# Side-chain replacements in a minibinder against a dirigent protein

The chosen site on this dirigent protein from flowering plants (Mesangiospermae) posed a mixed chemical problem. A binder had to satisfy the backbone hydrogen bonds of an exposed strand while accommodating loops that placed hydrophobic side chains beside polar and charged ones.

Target sequence: MPSVYWHDVVSGPNPTAVQVARAATTNSSASFFGAVVVIDDPLTAGPDLKKSAPVGRAQGTYISAGKDKVALLMNMNFVFQSGRYNGSTVAIMGRNEVFSAVREMAVVGGTGVFRWARGYAQARTHTLDMNTGDATVEYNLYIKH

Starting minibinder, 81 residues: QSISSKASMNKDGNKLIFSPDPTTEQMLEVVKASSKKNIKKYKKKLKKAPPGSPKAKKIKNILNFFKRLLAMVKKQLKELQ

Predicted complex (target, then binder):
């Protein structure tokens, strides 16, 4: 399966990621421990959001669950909106230690052509803005279905 | 130590850029470098802001974030040794 690029847009007038909950101490934590974010992030075939062909959306949440490291619980569906997988979904759940080179997460299921899917996803950061939190991340899916 | 070709940052130190195969150490090194550059930048900005202003408070919060991030990343780099 070809790579897909996941774009988390926190900044600007049209964010794709919105923080919906926090603890009293979240904003004084280096990892923002306790933050809950809802996402509807574009997936594209290449790393440039504006120039790349759209693939679909990543919809779900991530939670800052690390006290001593930036470690997110990712819980999201990749919703395919083009190509041979249009209308199908892949469910991804796992631990994303953001500053690790490769983060591996479980493929826990899917719908449509991915019914009974099992496997894993690998995430590799392409770009990260340290002030806004905006990120582009390469995902590679390895699926048995 | 110098930033690798697989993990780099823009001139302002805000946008981190990675090739497909950096090591975890290379990623942490560029986060460390970015944090140090931003600490220096926000210290300068704080000196120019009116004391006690809402602007000074925002700058101080950003400065403190990068200080905490730097400490966390230094600890993670030490653990890789």
């Amino acid at each position: 399966m070809p790579s897909v690029y996941w774009h988390d847009v926190v900044s600007g007038p049209n964010p794709t990621a919105v923080q919906v909950a926090r603890a009293a101490t979240t904003n004084s934590s280096a990892s923002f421990f306790g933050a809950v974010v809802v996402i509807d992030d574009p997936l594209t075939a290449g790393p440039d959001l504006k120039k790349s062909a759209p693939v679909g959306r990543a919809q779900g949440t991530y939670i800052s669950a690390g006290k001593d490291k930036v470690a997110l619980l990712m819980n999201m569906n990749f919703v395919f909106q083009s190509g041979r997988y249009n209308g199908s979904t892949v469910a991804i759940m796992g631990r994303n230690e953001v500053f690790s080179a490769v983060r591996e997460m479980a493929v826990v299921g899917g719908t449509g052509v991915f019914r009974w899917a099992r496997g894993y996803a690998q995430a590799r950061t392409h770009t990260l803005d340290m002030n806004t939190g905006d990120a582009t991340v390469e995902y590679n899916l390895y699926i048995k279905h | 130590q110098s930033i690798s070709s697989k993990a780099s940052m823009n001139k302002d130190g805000n946008k981190l850029i990675f090739s497909p195969d950096p090591t975890t150490e290379q990623m942490l090194e560029v986060v460390k470098a970015s944090s140090k550059k931003n600490i220096k930048k926000y210290k300068k900005k704080l000196k120019k802001a009116p004391p006690g202003s809402p602007k000074a408070k925002k700058i101080k919060n950003i400065l403190n974030f990068f200080k905490r991030l730097l400490a966390m990343v230094k600890k993670q780099l030490k653990e890789l040794q």

All structures, and all judgments of whether binding rose, fell or held steady, were computed rather than measured.

In the starting model, binder Asn14, Leu16 and Phe18 paired backbone to backbone with target Met130, Leu128 and His126. The binder's first helix lay against target Phe99, while its second also reached the region around target Ala30 and the loop bearing target Lys69. A script made each candidate by introducing replacements into the parent, the best design at that point.

## The surface around target Phe99 and Met130

Once Y42F and F66M were introduced, the design became a weaker predicted binder. Binder Phe66, in the second helix, had rested on target Met130, whereas methionine only grazed target Asn131. In the first helix, removing the Tyr42 hydroxyl ended a marginal contact with Asn131, and binder Asn14 also lost its hydrogen bond to that residue. Poorer coverage of this loop was a plausible cause.

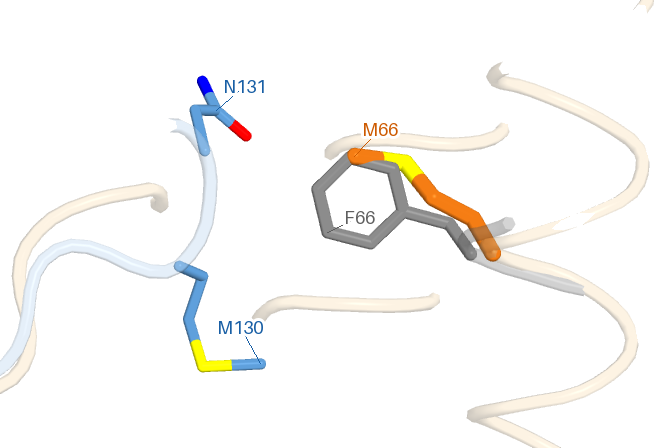
F66M beside target Met130 and Asn131, with the old side chain in gray, the new one in orange and target residues in blue. These views use one predicted model apiece and draw its polar contacts as dashes; the discussion ignores those that don't recur across predictions.

The L28V/L69K candidate was built from the same parent and was predicted to bind far more weakly. Both binder leucines had pressed against target Phe99. The shorter valine scarcely reached the ring, and the lysine instead hydrogen-bonded to the backbone of target Ala30. Binder Phe66 also left target Met130. The new polar bond probably could not repay the lost hydrophobic packing.

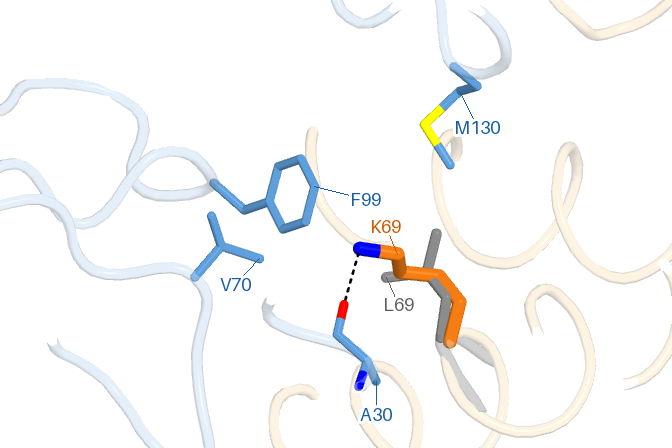
L69K among target Ala30, Val70, Phe99 and Met130.

S34I with Q76W rendered the binder far less potent in the prediction. Binder Ile34 settled against target Met130, which serine had only brushed, and Trp76 extended the glutamine's contact with target Lys69 to Glu97 and Phe99. However, binder Lys15 and Ile17 both lost their packing against target Thr127. Added bulk on the helices may have disturbed the seating of the strand.

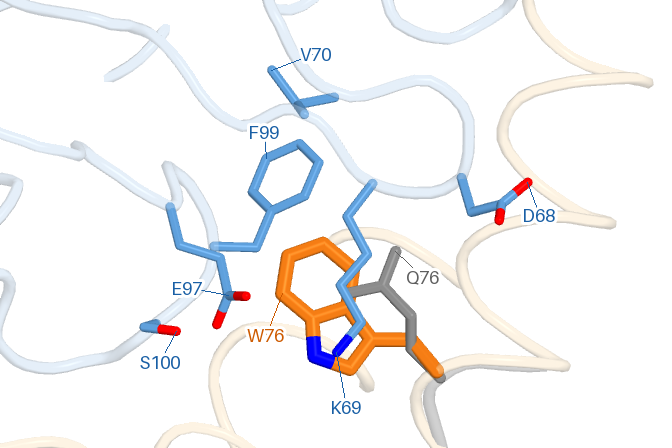
Q76W with nearby target residues, including Lys69, Glu97 and Phe99.

## The paired strand and its flanking contacts

L16V with S34A appeared to impair modelled binding. Valine at binder strand position 16 preserved the backbone bond to target Leu128 and the contact with Met130, and added packing against Leu128. Binder Ala34 remained as marginal as serine. Apart from a lost hydrogen bond between binder Asn14 and target Asn131, the contacts offered little explanation.

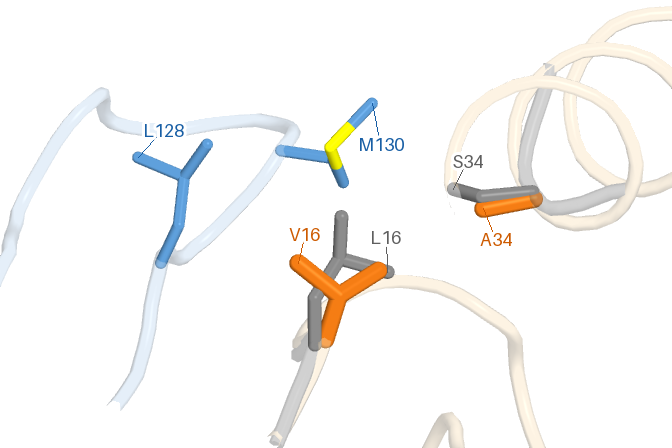
L16V and S34A beside target Leu128 and Met130.

Relative to the parent, N14L with M27L was predicted to disfavor complex formation. In the binder's loop, Leu14 retained the backbone pairing but lacked the amide that had hydrogen-bonded to target Asn131. In the first helix, Leu27 still met target Phe99 but lacked methionine's contact with Ala101. Either loss could have contributed.

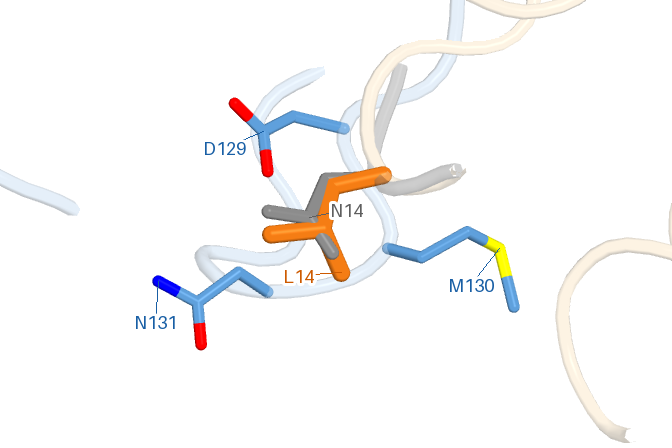
N14L beside target Asp129, Met130 and Asn131.

The computed estimate for N14D with M27I was that binding remained about the same. Binder Asp14 kept the hydrogen bonds to target Met130 and Asn131, although its packing against Asn131 lapsed, and binder Asn38 gained a bond to Asn131. Ile27 touched both target Phe99 and Ala101, as methionine had. This conservation may explain the tolerance, but the candidate was not adopted.

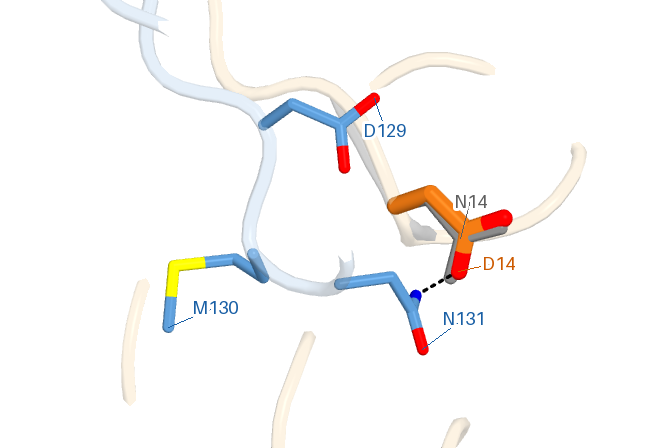
N14D beside target Asp129, Met130 and Asn131.

## The helix faces opposite target Phe99

Once G13W and V31M were introduced, predicted binding became far weaker. Binder Gly13 had lightly touched target Met130, whereas tryptophan found no stable partner. Binder Met31 kept valine's contact with target Phe99 and also reached Met130. The contacts alone did not explain the decline; the loop may have needed glycine's flexibility, or methionine may have crowded the interface.

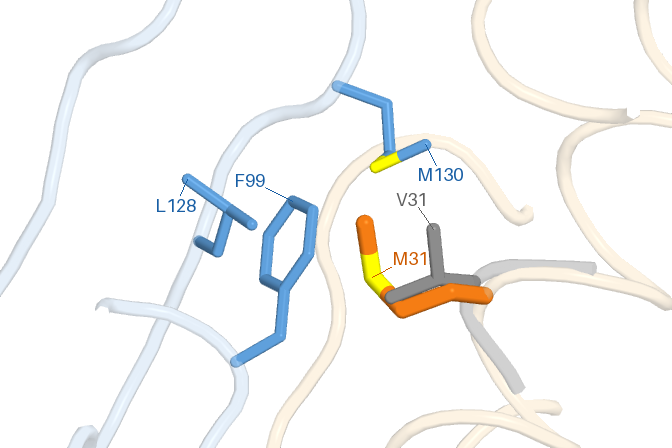
V31M among target Phe99, Leu128 and Met130.

The M27R/L69D candidate, again built from the starting design, was much the weaker predicted binder. Binder Met27 had contacted target Phe99 and Ala101, and Leu69 had also lain against Phe99. The candidate could not be placed reliably on the target, so its contacts were unknown. The cost of burying charges against an aromatic ring was a likely reason.

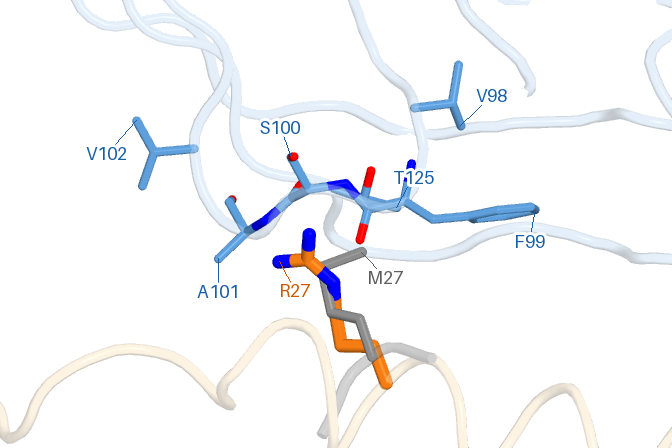
M27R, with the candidate superimposed on the parent's pose, near target Phe99, Ser100 and Ala101.

V31A with I62K rendered the binder more potent in the prediction, and this candidate became the parent. Binder Ala31 still touched target Phe99 despite its smaller size. In the second helix, Ile62 had made no lasting contact, whereas lysine hydrogen-bonded to both the backbone and side chain of target Asn131. Binder Phe66 gained contact with Asn131, and Leu69 shifted from target Phe99 to Met130. The long hydrogen-bond donor, a closer fit around alanine, or both may have been responsible.

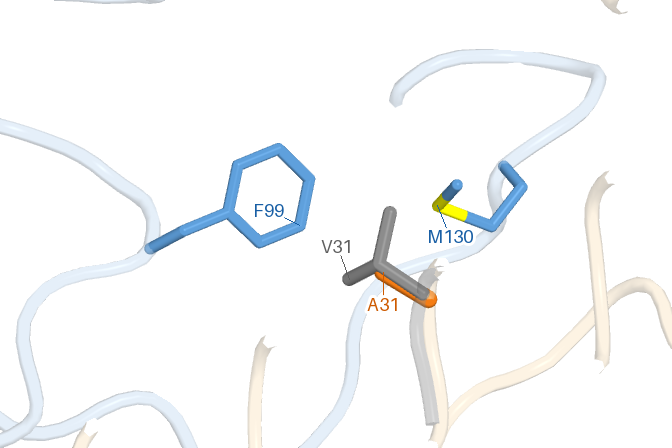
V31A beside target Phe99 and Met130.

A31H with K62E appeared to impair modelled binding severely. Binder His31 remained against target Phe99, but Glu62, unable to donate hydrogen bonds as lysine had, lost hold of target Asn131. Binder Tyr42 and Phe66 also lost contacts with Asn131, while binder Leu69, Met72 and Val73 moved onto Phe99. Extra packing there seemingly did not compensate for releasing Asn131.

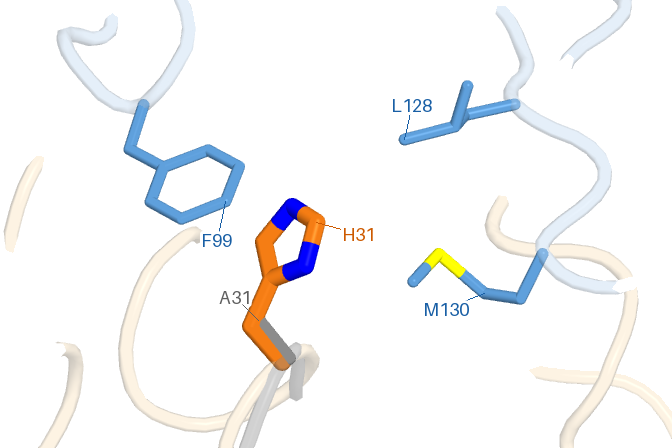
A31H among target Phe99, Leu128 and Met130.

Relative to the parent, T24L with M27V seemed to leave predicted complex formation essentially unaffected, and the parent was retained. Binder Thr24 had touched target Ser100 and hydrogen-bonded to the Ala101 backbone, whereas leucine only skimmed that loop. Binder Val27 kept target Phe99 but lost Ala101. Elsewhere, binder Leu28 left Phe99 and Ser34 gained packing against target Met130. The contacts near the start of this helix thus appeared adaptable.

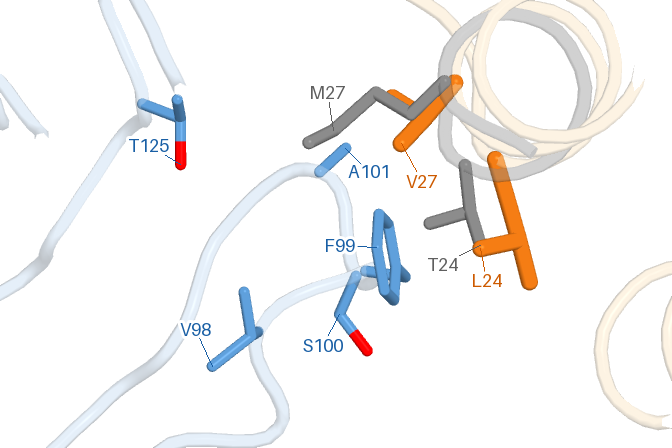
T24L and M27V with nearby target residues, including Phe99, Ser100 and Ala101.

## The target's strand, Asn131 loop and Asn27 region

The computed expectation for L16Y with R68Y was much weaker binding. Binder Tyr16 preserved leucine's contacts with target Leu128 and Met130, but binder Leu69 lost Met130. Binder Tyr68 still lay against target Ser28 and Ala30, yet lacked arginine's hydrogen bonds to the backbone of target Asn27 and Ser28. A guanidinium group suits exposed carbonyls, so its removal may have mattered, as may the added bulk on the strand.

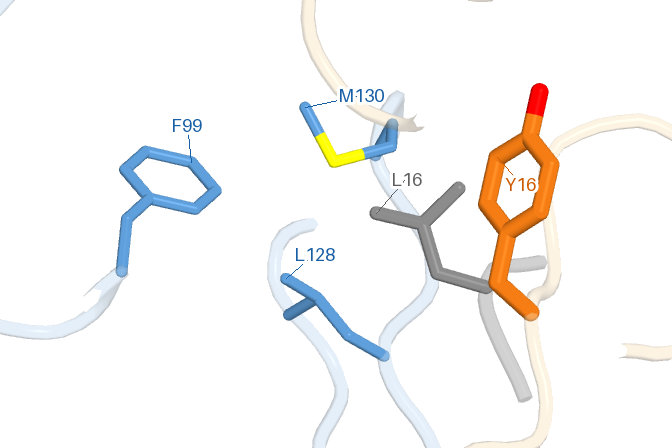
L16Y among target Phe99, Leu128 and Met130.

Once N14D and N38Q were introduced, the binder was predicted to be neither tighter nor weaker, and neither replacement was kept. In the first helix, the longer Gln38 hydrogen-bonded to target Asn131, which asparagine had hardly reached. Binder Asp14 maintained its backbone bond but lost packing against Asn131 and brought a negative charge near target Asp129. These effects may have offset each other.

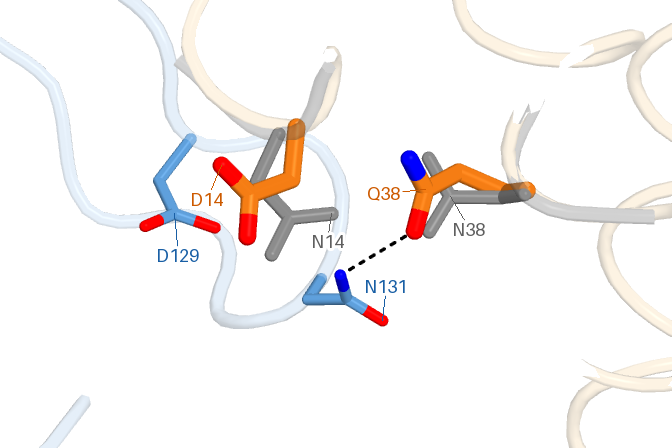
N14D and N38Q beside target Asp129 and Asn131.

The L28W/R68H candidate was derived from the same parent and was the weaker binder in the calculation. Binder Trp28 contacted target Phe99, as leucine had. Binder His68 retained a hydrogen bond to the backbone of target Ser28, but lost the bond to target Asn27 and the packing against Ser28 and Ala30. Binder Met72 also left Ala30. This again suggested a role for arginine's reach and multiple donors.

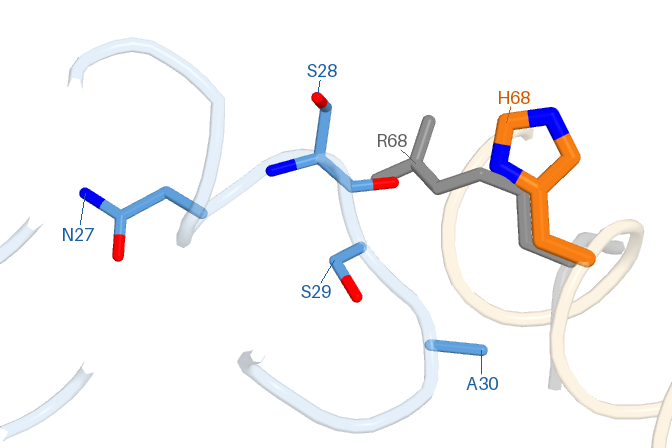
R68H beside target Asn27, Ser28, Ser29 and Ala30.

L28I with F66L was predicted to render the binder less potent. Binder Ile28 made only glancing contact with target Phe99, and Leu66 lost the phenylalanine's packing against target Met130 and Asn131. Hydrogen bonds from binder Tyr42 to Asn131 and from Lys62 to its backbone also disappeared. The aromatic ring may have helped to position the loop for these polar partners.

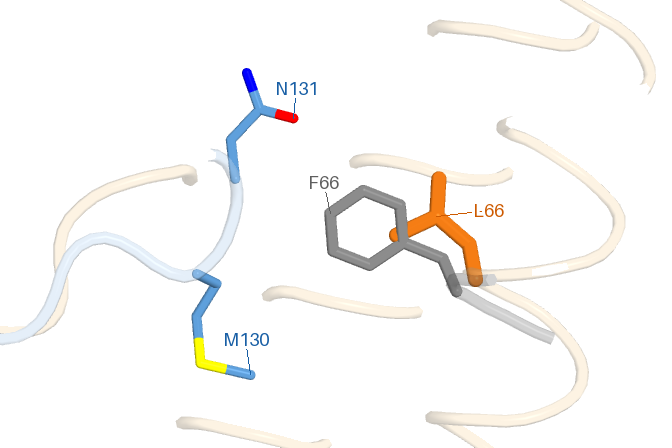
F66L beside target Met130 and Asn131.

N14D with I17T appeared to have no appreciable effect on computed binding, so the parent stood. Binder Asp14 preserved the backbone pairing with target Met130 and the packing against Asn131, to which it added a hydrogen bond. On the binder's strand, Thr17 met target Thr127 as isoleucine had. Both side chains are β-branched, and shape may have mattered more there than hydrophobicity.

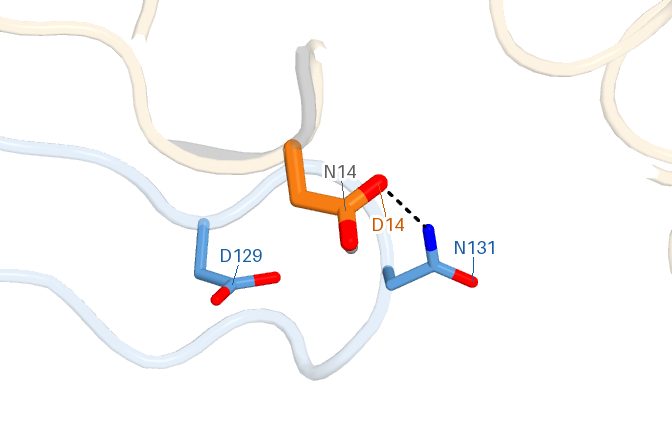
N14D beside target Asp129 and Asn131.

Relative to the parent, S19A with N61Y was predicted to favor complex formation, and both replacements were kept. Binder loop position 19 made no persistent target contact as either serine or alanine. In the second helix, Asn61 had likewise been unengaged, but tyrosine lay against target Asn27 and hydrogen-bonded to its backbone. A ring tipped with a hydroxyl can supply both interactions, which made Tyr61 the likelier contributor, although it was not tested alone.

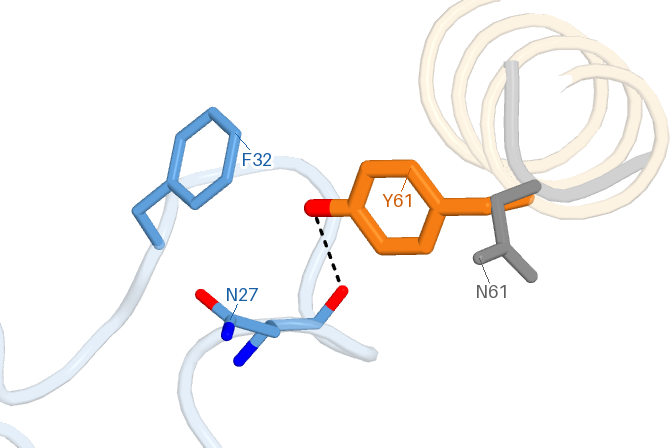
N61Y beside target Asn27 and Phe32.

## The interface as a whole

The best design carried S19A, V31A, N61Y and K62 in place of Ile62. It was predicted to bind better than the starting design, and its interface was modelled with confidence.

Final sequence: QSISSKASMNKDGNKLIFAPDPTTEQMLEVAKASSKKNIKKYKKKLKKAPPGSPKAKKIKYKLNFFKRLLAMVKKQLKELQ

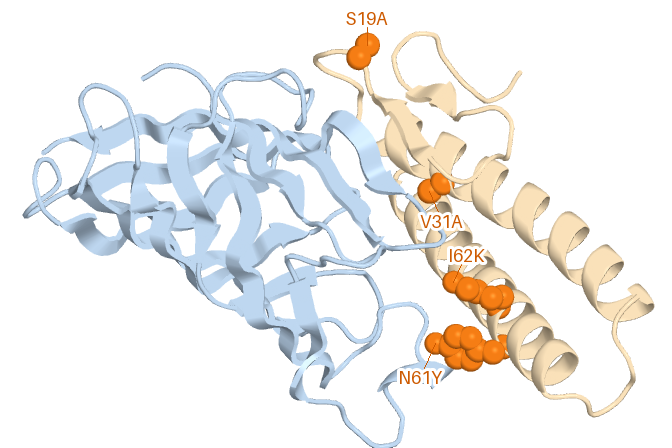
The final complex, with the target in pale blue, the binder in pale orange and side chains that differ from the start as orange spheres.

Because replacements came in pairs, preferences at single positions remained inferences. The predictions favored a binder whose residues 14, 16 and 18 paired with the target backbone from His126 to Met130, with leucine at 16. They also favored hydrophobic cover for target Phe99 and Met130, supplied by a nonpolar residue at binder position 27, leucines at 28 and 69, a small residue at 31 and phenylalanine at 66. Around this core they preferred long hydrogen-bond donors: binder Lys62 toward target Asn131, and binder Arg68 and Tyr61 toward the backbone around target Asn27. Aspartate at binder position 14, threonine at 17 and leucine at 24 were tolerated.

The predictions disfavored candidates that placed charge at binder positions 27 or 69, added bulk at 13, 16, 31, 34 or 76, reversed the charge at 62, or gave up Phe66 or Arg68. Additional packing alone did not ensure a gain. The favored designs kept the paired strand and hydrophobic core while adding hydrogen bonds at their margins.